# Side chains at a nanobody interface with ribonuclease P protein

An arginine on a helix of the ribonuclease P protein component from Actinomycetota offered a binder both a positive charge to pair with and a long stem to lean against. Beside it lay small polar helix residues and the edge of a β-strand.

Target sequence: MIGRLGTRGDFDALRRHGQRARSGPLQLQFLASVSTPRSTRVGYAIGRSVGNAVIRNRTRRRLRSIMTDLSSSESLLPCGDYLIRVQPAASQATFTELKDWTQTMLSDLKARS

Starting nanobody (VHH): QVQLAESGGGLVQAGGSLRLSCAASGRNLNIEYEGWFRQAPGKERDFVAGIYVRTGSTYYADSVKGRFTITRDNYKNTLYLQMDSLKPEDTAVYYCKGAVYDESYNILIFVWGQGTLVTVSS

Structures and binding outcomes alike were computed predictions, not measurements. Residues were numbered sequentially along each chain, without an antibody scheme. Each mutant was made from and compared with the best design so far, called the reference.

## E to I at position 32, Y to L at position 52

Binder E32, in CDR1, formed a salt bridge with that arginine, target R64. Binder Y52, in CDR2, lay against target T68 and hydrogen-bonded to D69. The pair of swaps appeared to impair predicted binding severely. No reliable complex emerged. Both replacements lacked polar groups, so either could have been responsible.

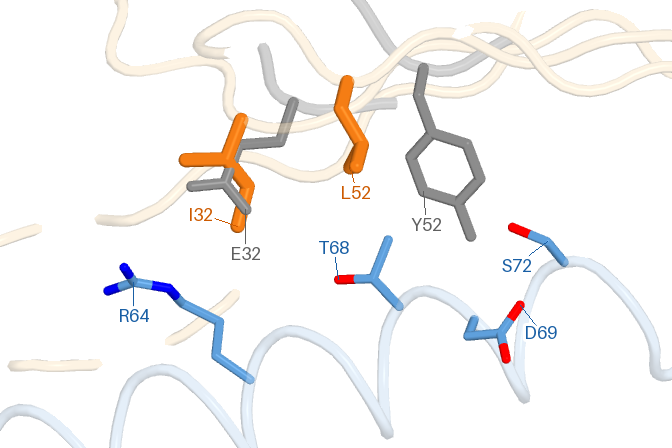
Swaps at 32 and 52 near target R64, T68, D69 and S72, with old side chains gray, new ones orange and target residues blue. Throughout, dashed lines are the polar contacts of just the one model drawn; only those that persist from model to model count as bonds in the text.

## Y to L at position 52

This mutant changed only the tyrosine touching target T68 and D69. The swap seemed highly unfavorable to predicted binding, and the placement was again uncertain. Leucine offered neither a ring nor a hydroxyl, suggesting that this polar stretch of helix needed more than hydrophobic bulk.

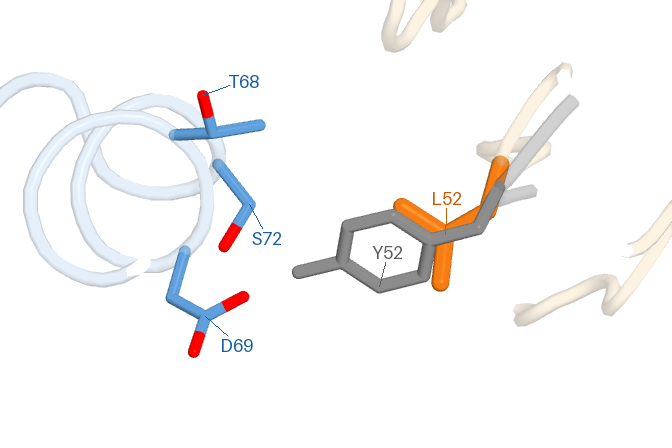
Y to L at position 52, near target T68, D69 and S72.

## S to K at position 57, N to L at position 106

Binder S57, in CDR2, had no persistent target contact, while N106, in CDR3, rested on target R60. This mutant was predicted to bind more tightly and became the reference.

K57 made no lasting contact either, and L106 stayed on R60, whose hydrocarbon stem may have suited leucine. Binder framework residue F37 gained contact with target S73, E74 and S75, while binder K97 lost a hydrogen bond to target S71. Neither swap could be credited alone.

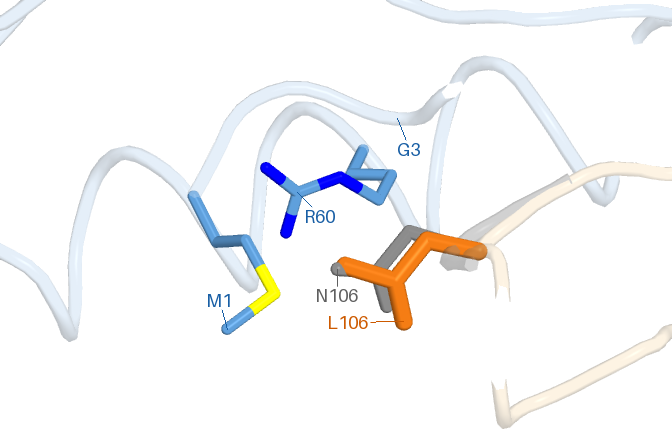
N to L at position 106, near target M1, G3 and R60.

## E to R at position 32, Y to H at position 105

Binder E32 paired with target R64, and Y105, in CDR3, grazed target G3 and R4. With these swaps, modelled binding was much worse, and no convincing pose was found. Facing one arginine with another was the likelier problem, although the histidine was not tested separately.

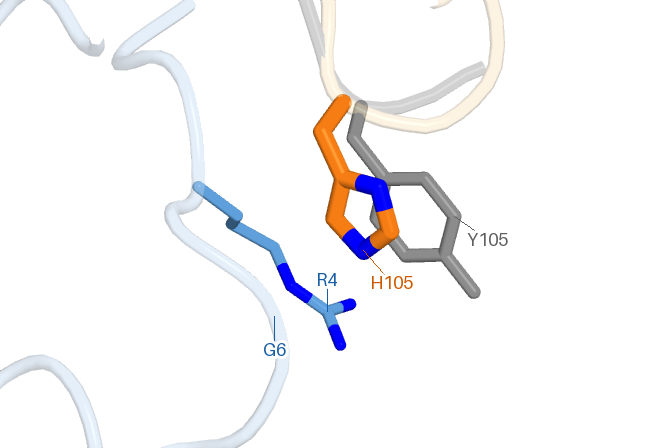
Y to H at position 105, overlaid on the reference pose near target R4 and G6.

## E to D at position 32, F to L at position 110

Binder E32 still paired with target R64. F110, in CDR3, made a backbone hydrogen bond with target T40 and touched T40, M67, T68, S71 and L77. When both swaps were introduced, predicted binding improved, and both were carried forward.

D32 kept the salt bridge with a shorter side chain. L110 kept the backbone bond but touched only T40 and S71, and binder L108 lost contact with R64. The reduced packing did not explain the gain, which could have come from either swap.

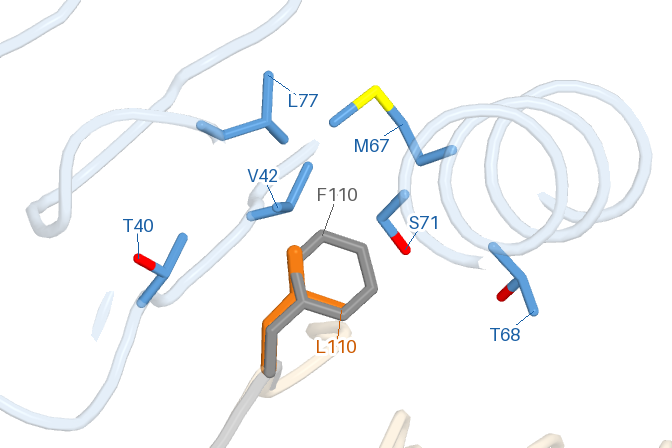
F to L at position 110, near target T40, M67, T68, S71 and L77.

## Y to W at position 33

Binder Y33, in CDR1, sat against target T68 and S72 and hydrogen-bonded to the S72 backbone. Tryptophan appeared to weaken predicted binding greatly, leaving no dependable pose. Aromatic character alone was apparently insufficient, perhaps because the larger ring could not reproduce tyrosine's fit and hydrogen bond.

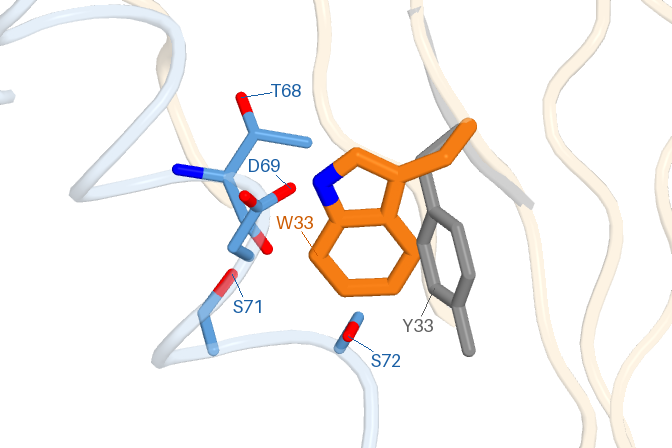
Y to W at position 33, overlaid on the reference pose near target T68, D69 and S72.

## Y to L at position 105

Binder Y105 only brushed target G3, R4 and G6. The swap seemed inconsequential for predicted binding, and the reference kept its tyrosine. Leucine settled against R4, so this peripheral contact apparently did not require a ring.

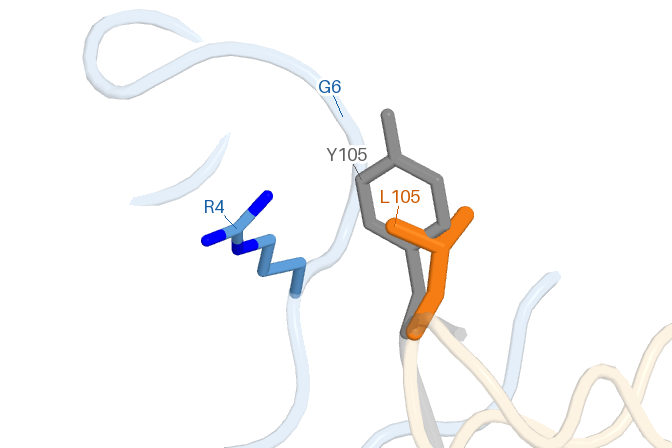
Y to L at position 105, near target R4 and G6.

## Y to I at position 101, L to Y at position 110

In CDR3, Y101 leaned on target R64, while L110 bonded to the target T40 backbone and touched T40 and S71. This mutant was predicted to bind far less tightly and could not be placed reliably. Losing the ring against the arginine may have hurt, as may burying a hydroxyl at 110, where phenylalanine had fitted.

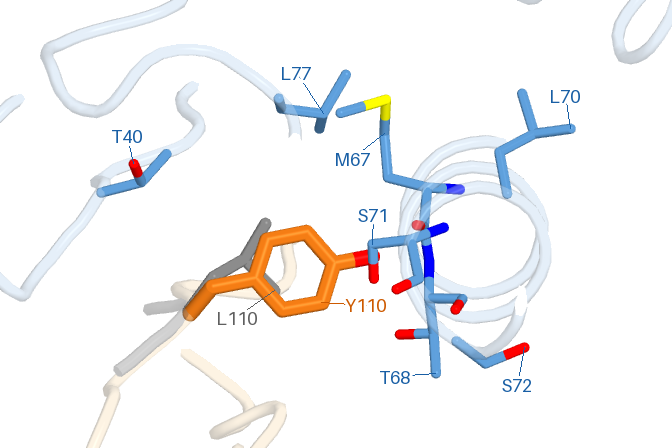
L to Y at position 110, overlaid on the reference pose near target T40, M67, S71 and L77.

## Y to E at position 33

Binder Y33 supplied packing along target T68 and S72 and a bond to the S72 backbone. With glutamate, the binder was expected to bind much worse, and its position was unresolved. A charged carboxylate probably could replace neither the ring nor the hydrogen-donating hydroxyl.

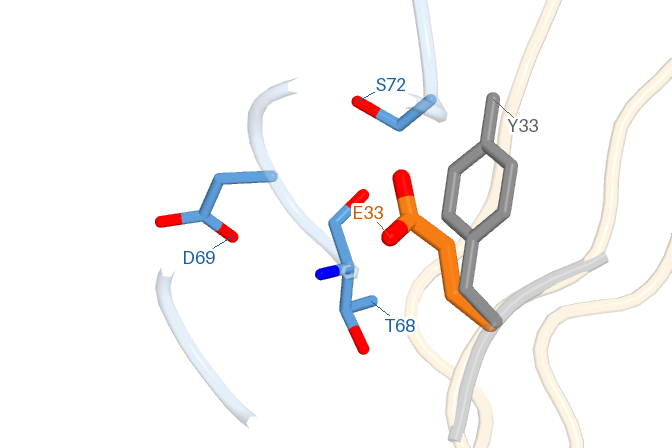
Y to E at position 33, overlaid on the reference pose near target T68, D69 and S72.

## Y to W at position 105, L to H at position 108

Binder Y105 skimmed target G3, R4 and G6. L108, also in CDR3, paired backbone to backbone with target V42 and touched M67. With both swaps, predicted binding declined sharply and no clear pose remained. Polar histidine may have suited that hydrophobic patch poorly, though the bulky tryptophan could also have interfered.

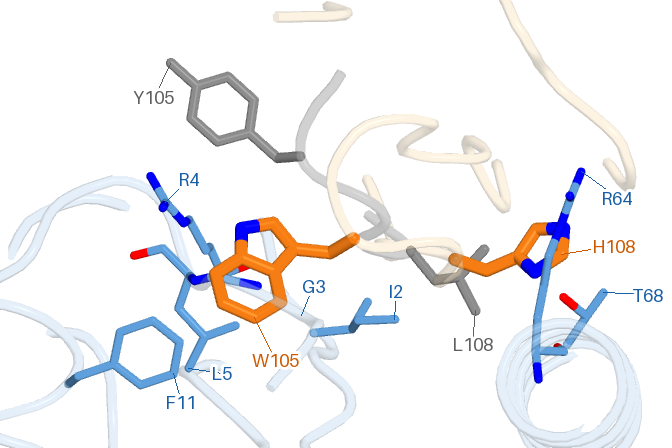
Swaps at 105 and 108, overlaid on the reference pose near target R4, L5, R64 and T68.

## V to Y at position 100

Binder V100, in CDR3, had no consistent contact with the target. Tyrosine appeared to improve predicted binding, and this mutant became the reference. Y100 made no consistent contact either, so the contacts left the gain unexplained. An effect on loop shape was one possibility.

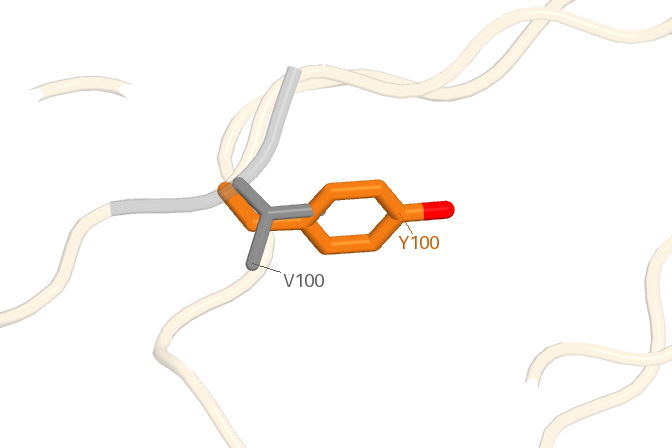
V to Y at position 100, with no target residue close enough to draw.

## Y to R at position 52, L to R at position 110

Binder Y52 now hydrogen-bonded to target D69 and S72, and L110 lay against target T40 and S71. The arginines seemed strongly unfavorable to modelled binding, giving no trustworthy complex. Either lost tyrosine contacts or a charge confined between strand and helix could have accounted for this.

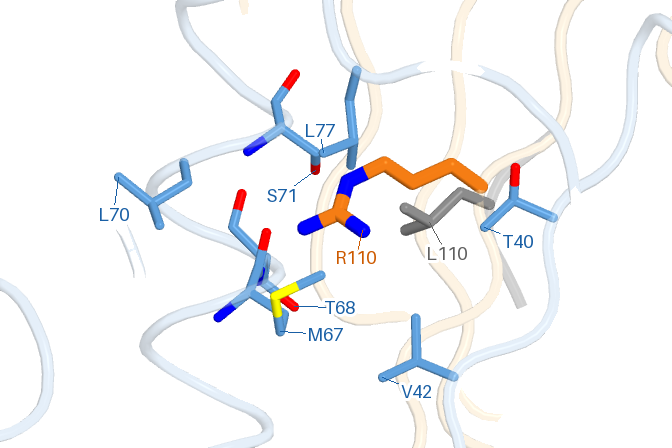
L to R at position 110, overlaid on the reference pose near target T40, V42, M67 and L77.

## Y to S at position 33

Binder Y33 rested on target S72 and bonded to its backbone. The serine mutant was predicted to bind far more weakly, with no settled pose. Serine retained a hydroxyl but presumably lacked the reach and packing surface that the ring provided.

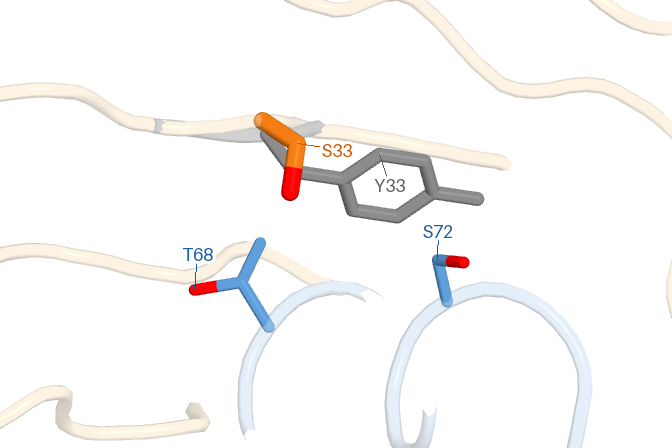
Y to S at position 33, overlaid on the reference pose near target T68 and S72.

## Y to H at position 33, L to N at position 106

Binder Y33 engaged target S72, and L106 touched target R60. With these swaps, expected binding was much poorer and the docking was uncertain. Asparagine had been tolerated at 106 in the starting design, so suspicion fell mainly on histidine, which was shorter than tyrosine.

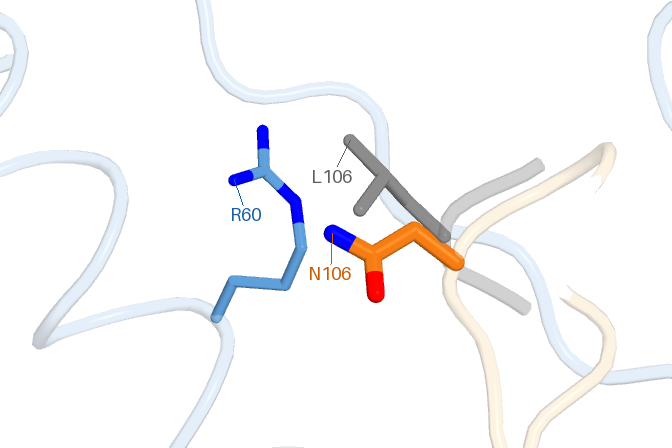
L to N at position 106, overlaid on the reference pose near target R60.

## Y to L at position 52, L to V at position 108

Binder Y52 bonded to target D69 and S72, while L108 touched target V42 and M67. When both were swapped, predicted binding fell steeply.

L52 barely reached T68. V108 kept the backbone bond to V42 but packed against target R64 instead, and binder D32 lost a hydrogen bond to T68. Leucine at 52 had been damaging alone, so the valine's share was unclear.

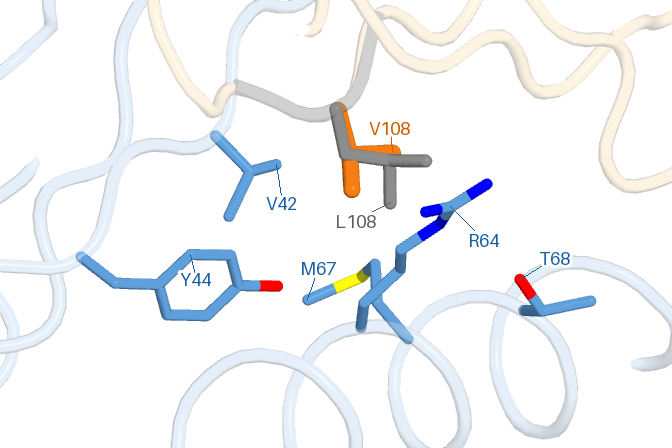
L to V at position 108, near target V42, R64, M67 and T68.

## L to P at position 110

Binder L110 touched target T40 and S71 and shared a backbone hydrogen bond with T40. Proline appeared to impair predicted binding severely, and no credible pose resulted. Lacking an amide hydrogen and restricting the backbone, it probably disrupted pairing with the target strand.

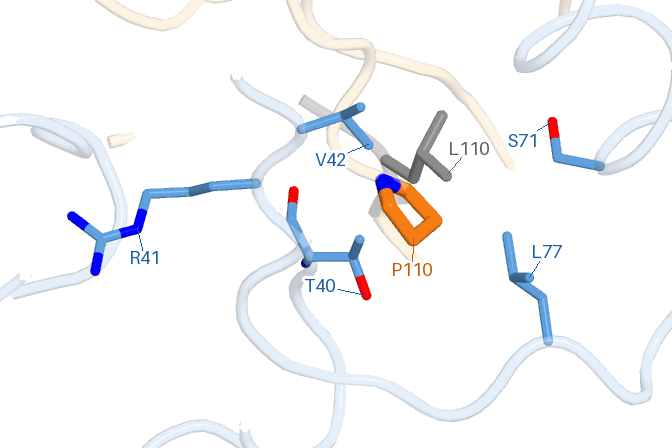
L to P at position 110, overlaid on the reference pose near target T40, R41, V42 and S71.

## Y to L at position 52, D to H at position 102

Binder Y52 linked target D69 and S72, whereas D102, in CDR3, had no regular target contact. The combination seemed very unfavorable to predicted binding.

The pose shifted, bringing L52 against target S107, while H102 made no lasting contact. Binder Y33 lost its bond to S72, L108 its packing on target V42, and W112 its packing on target R38. This was consistent with Y52 helping to orient the nanobody, though the histidine may have contributed.

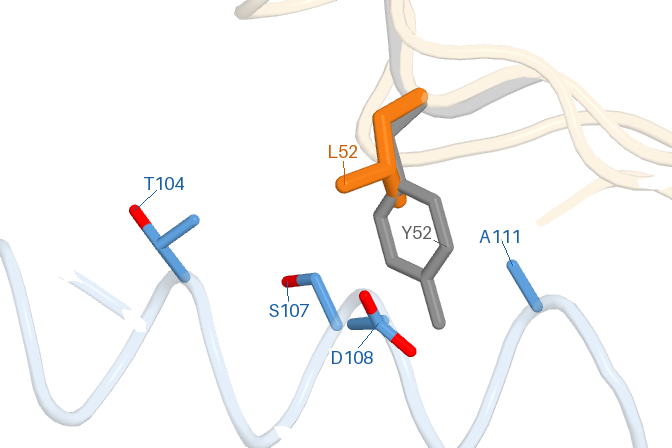
Y to L at position 52, with the reference overlaid on the mutant's pose near target T104, S107, D108 and A111.

## I to S at position 107

Binder I107, in CDR3, lay against target R41 and V42. The serine mutant was predicted to bind much less tightly, without a well-defined pose. Isoleucine's branched hydrocarbon likely covered this strand surface in a way that small, polar serine could not.

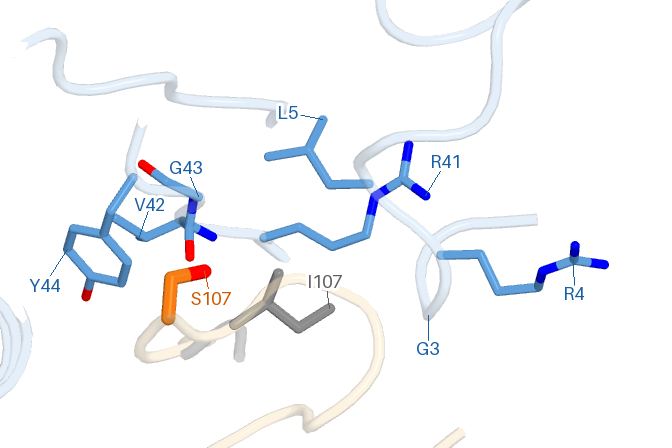
I to S at position 107, overlaid on the reference pose near target L5, R41 and V42.

## Y to H at position 33, L to M at position 108

Binder Y33 contacted target S72, and L108 touched target V42 and M67. With these swaps, modelled binding was far worse and the placement unreliable. Methionine preserved hydrophobic character, so the lost tyrosine was the likelier cause, although neither swap was isolated.

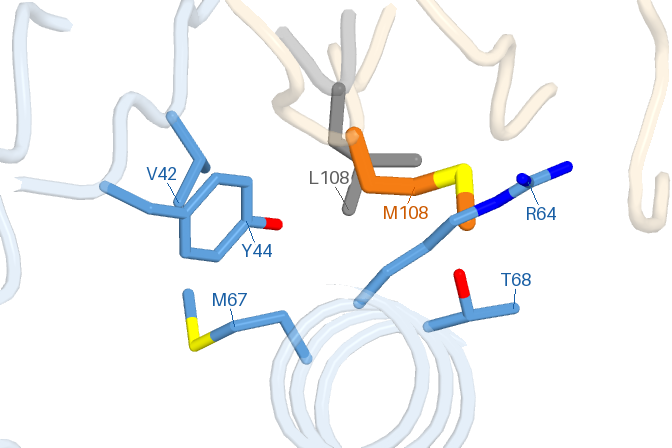
L to M at position 108, overlaid on the reference pose near target V42, R64 and M67.

## The resulting design

The best design was the reference established by V to Y at position 100, which also carried D32, K57, L106 and L110. It was predicted to bind far better than the start, with a confidently modelled interface.

Final sequence: QVQLAESGGGLVQAGGSLRLSCAASGRNLNIDYEGWFRQAPGKERDFVAGIYVRTGKTYYADSVKGRFTITRDNYKNTLYLQMDSLKPEDTAVYYCKGAYYDESYLILILVWGQGTLVTVSS

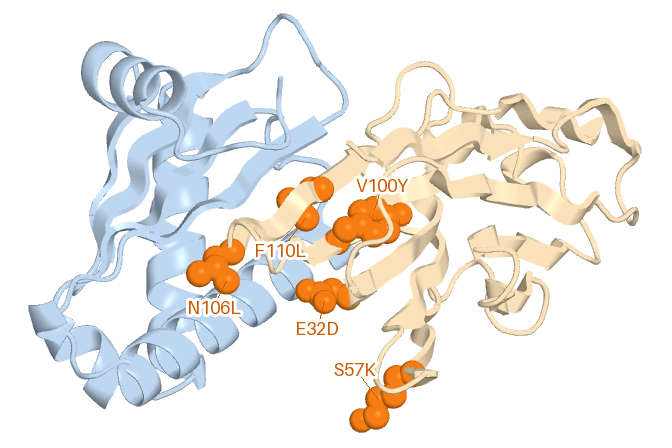
The whole final complex, with the target pale blue, the binder pale orange and side chains differing from the start as orange spheres.

## What the predictions favored

Along the target helix, the predictions favored tyrosines at binder positions 33 and 52, reaching target S72 and D69 with hydrogen bonds. Every mutant that replaced either fared much worse. At target R64, they favored an acidic residue at binder position 32 and the ring of binder Y101, though neither was tested alone.

Along the target strand, they favored a hydrophobic CDR3 segment: I107 against target R41 and V42, L108 pairing with the V42 backbone, and L110 pairing with the T40 backbone. Binder K97 and framework residues F37, R45 and W112 extended the interface over target S71 to S75 and R38. Position 105 accepted tyrosine or leucine. Y100 helped without a steady contact, while K57 and L106 were supported only as a pair.

The clearest things to avoid were losing either helix-facing tyrosine, a small polar residue at 107 and proline at 110. Paired swaps also cautioned, less decisively, against positive charge at 32 and polar side chains at 108 or 110.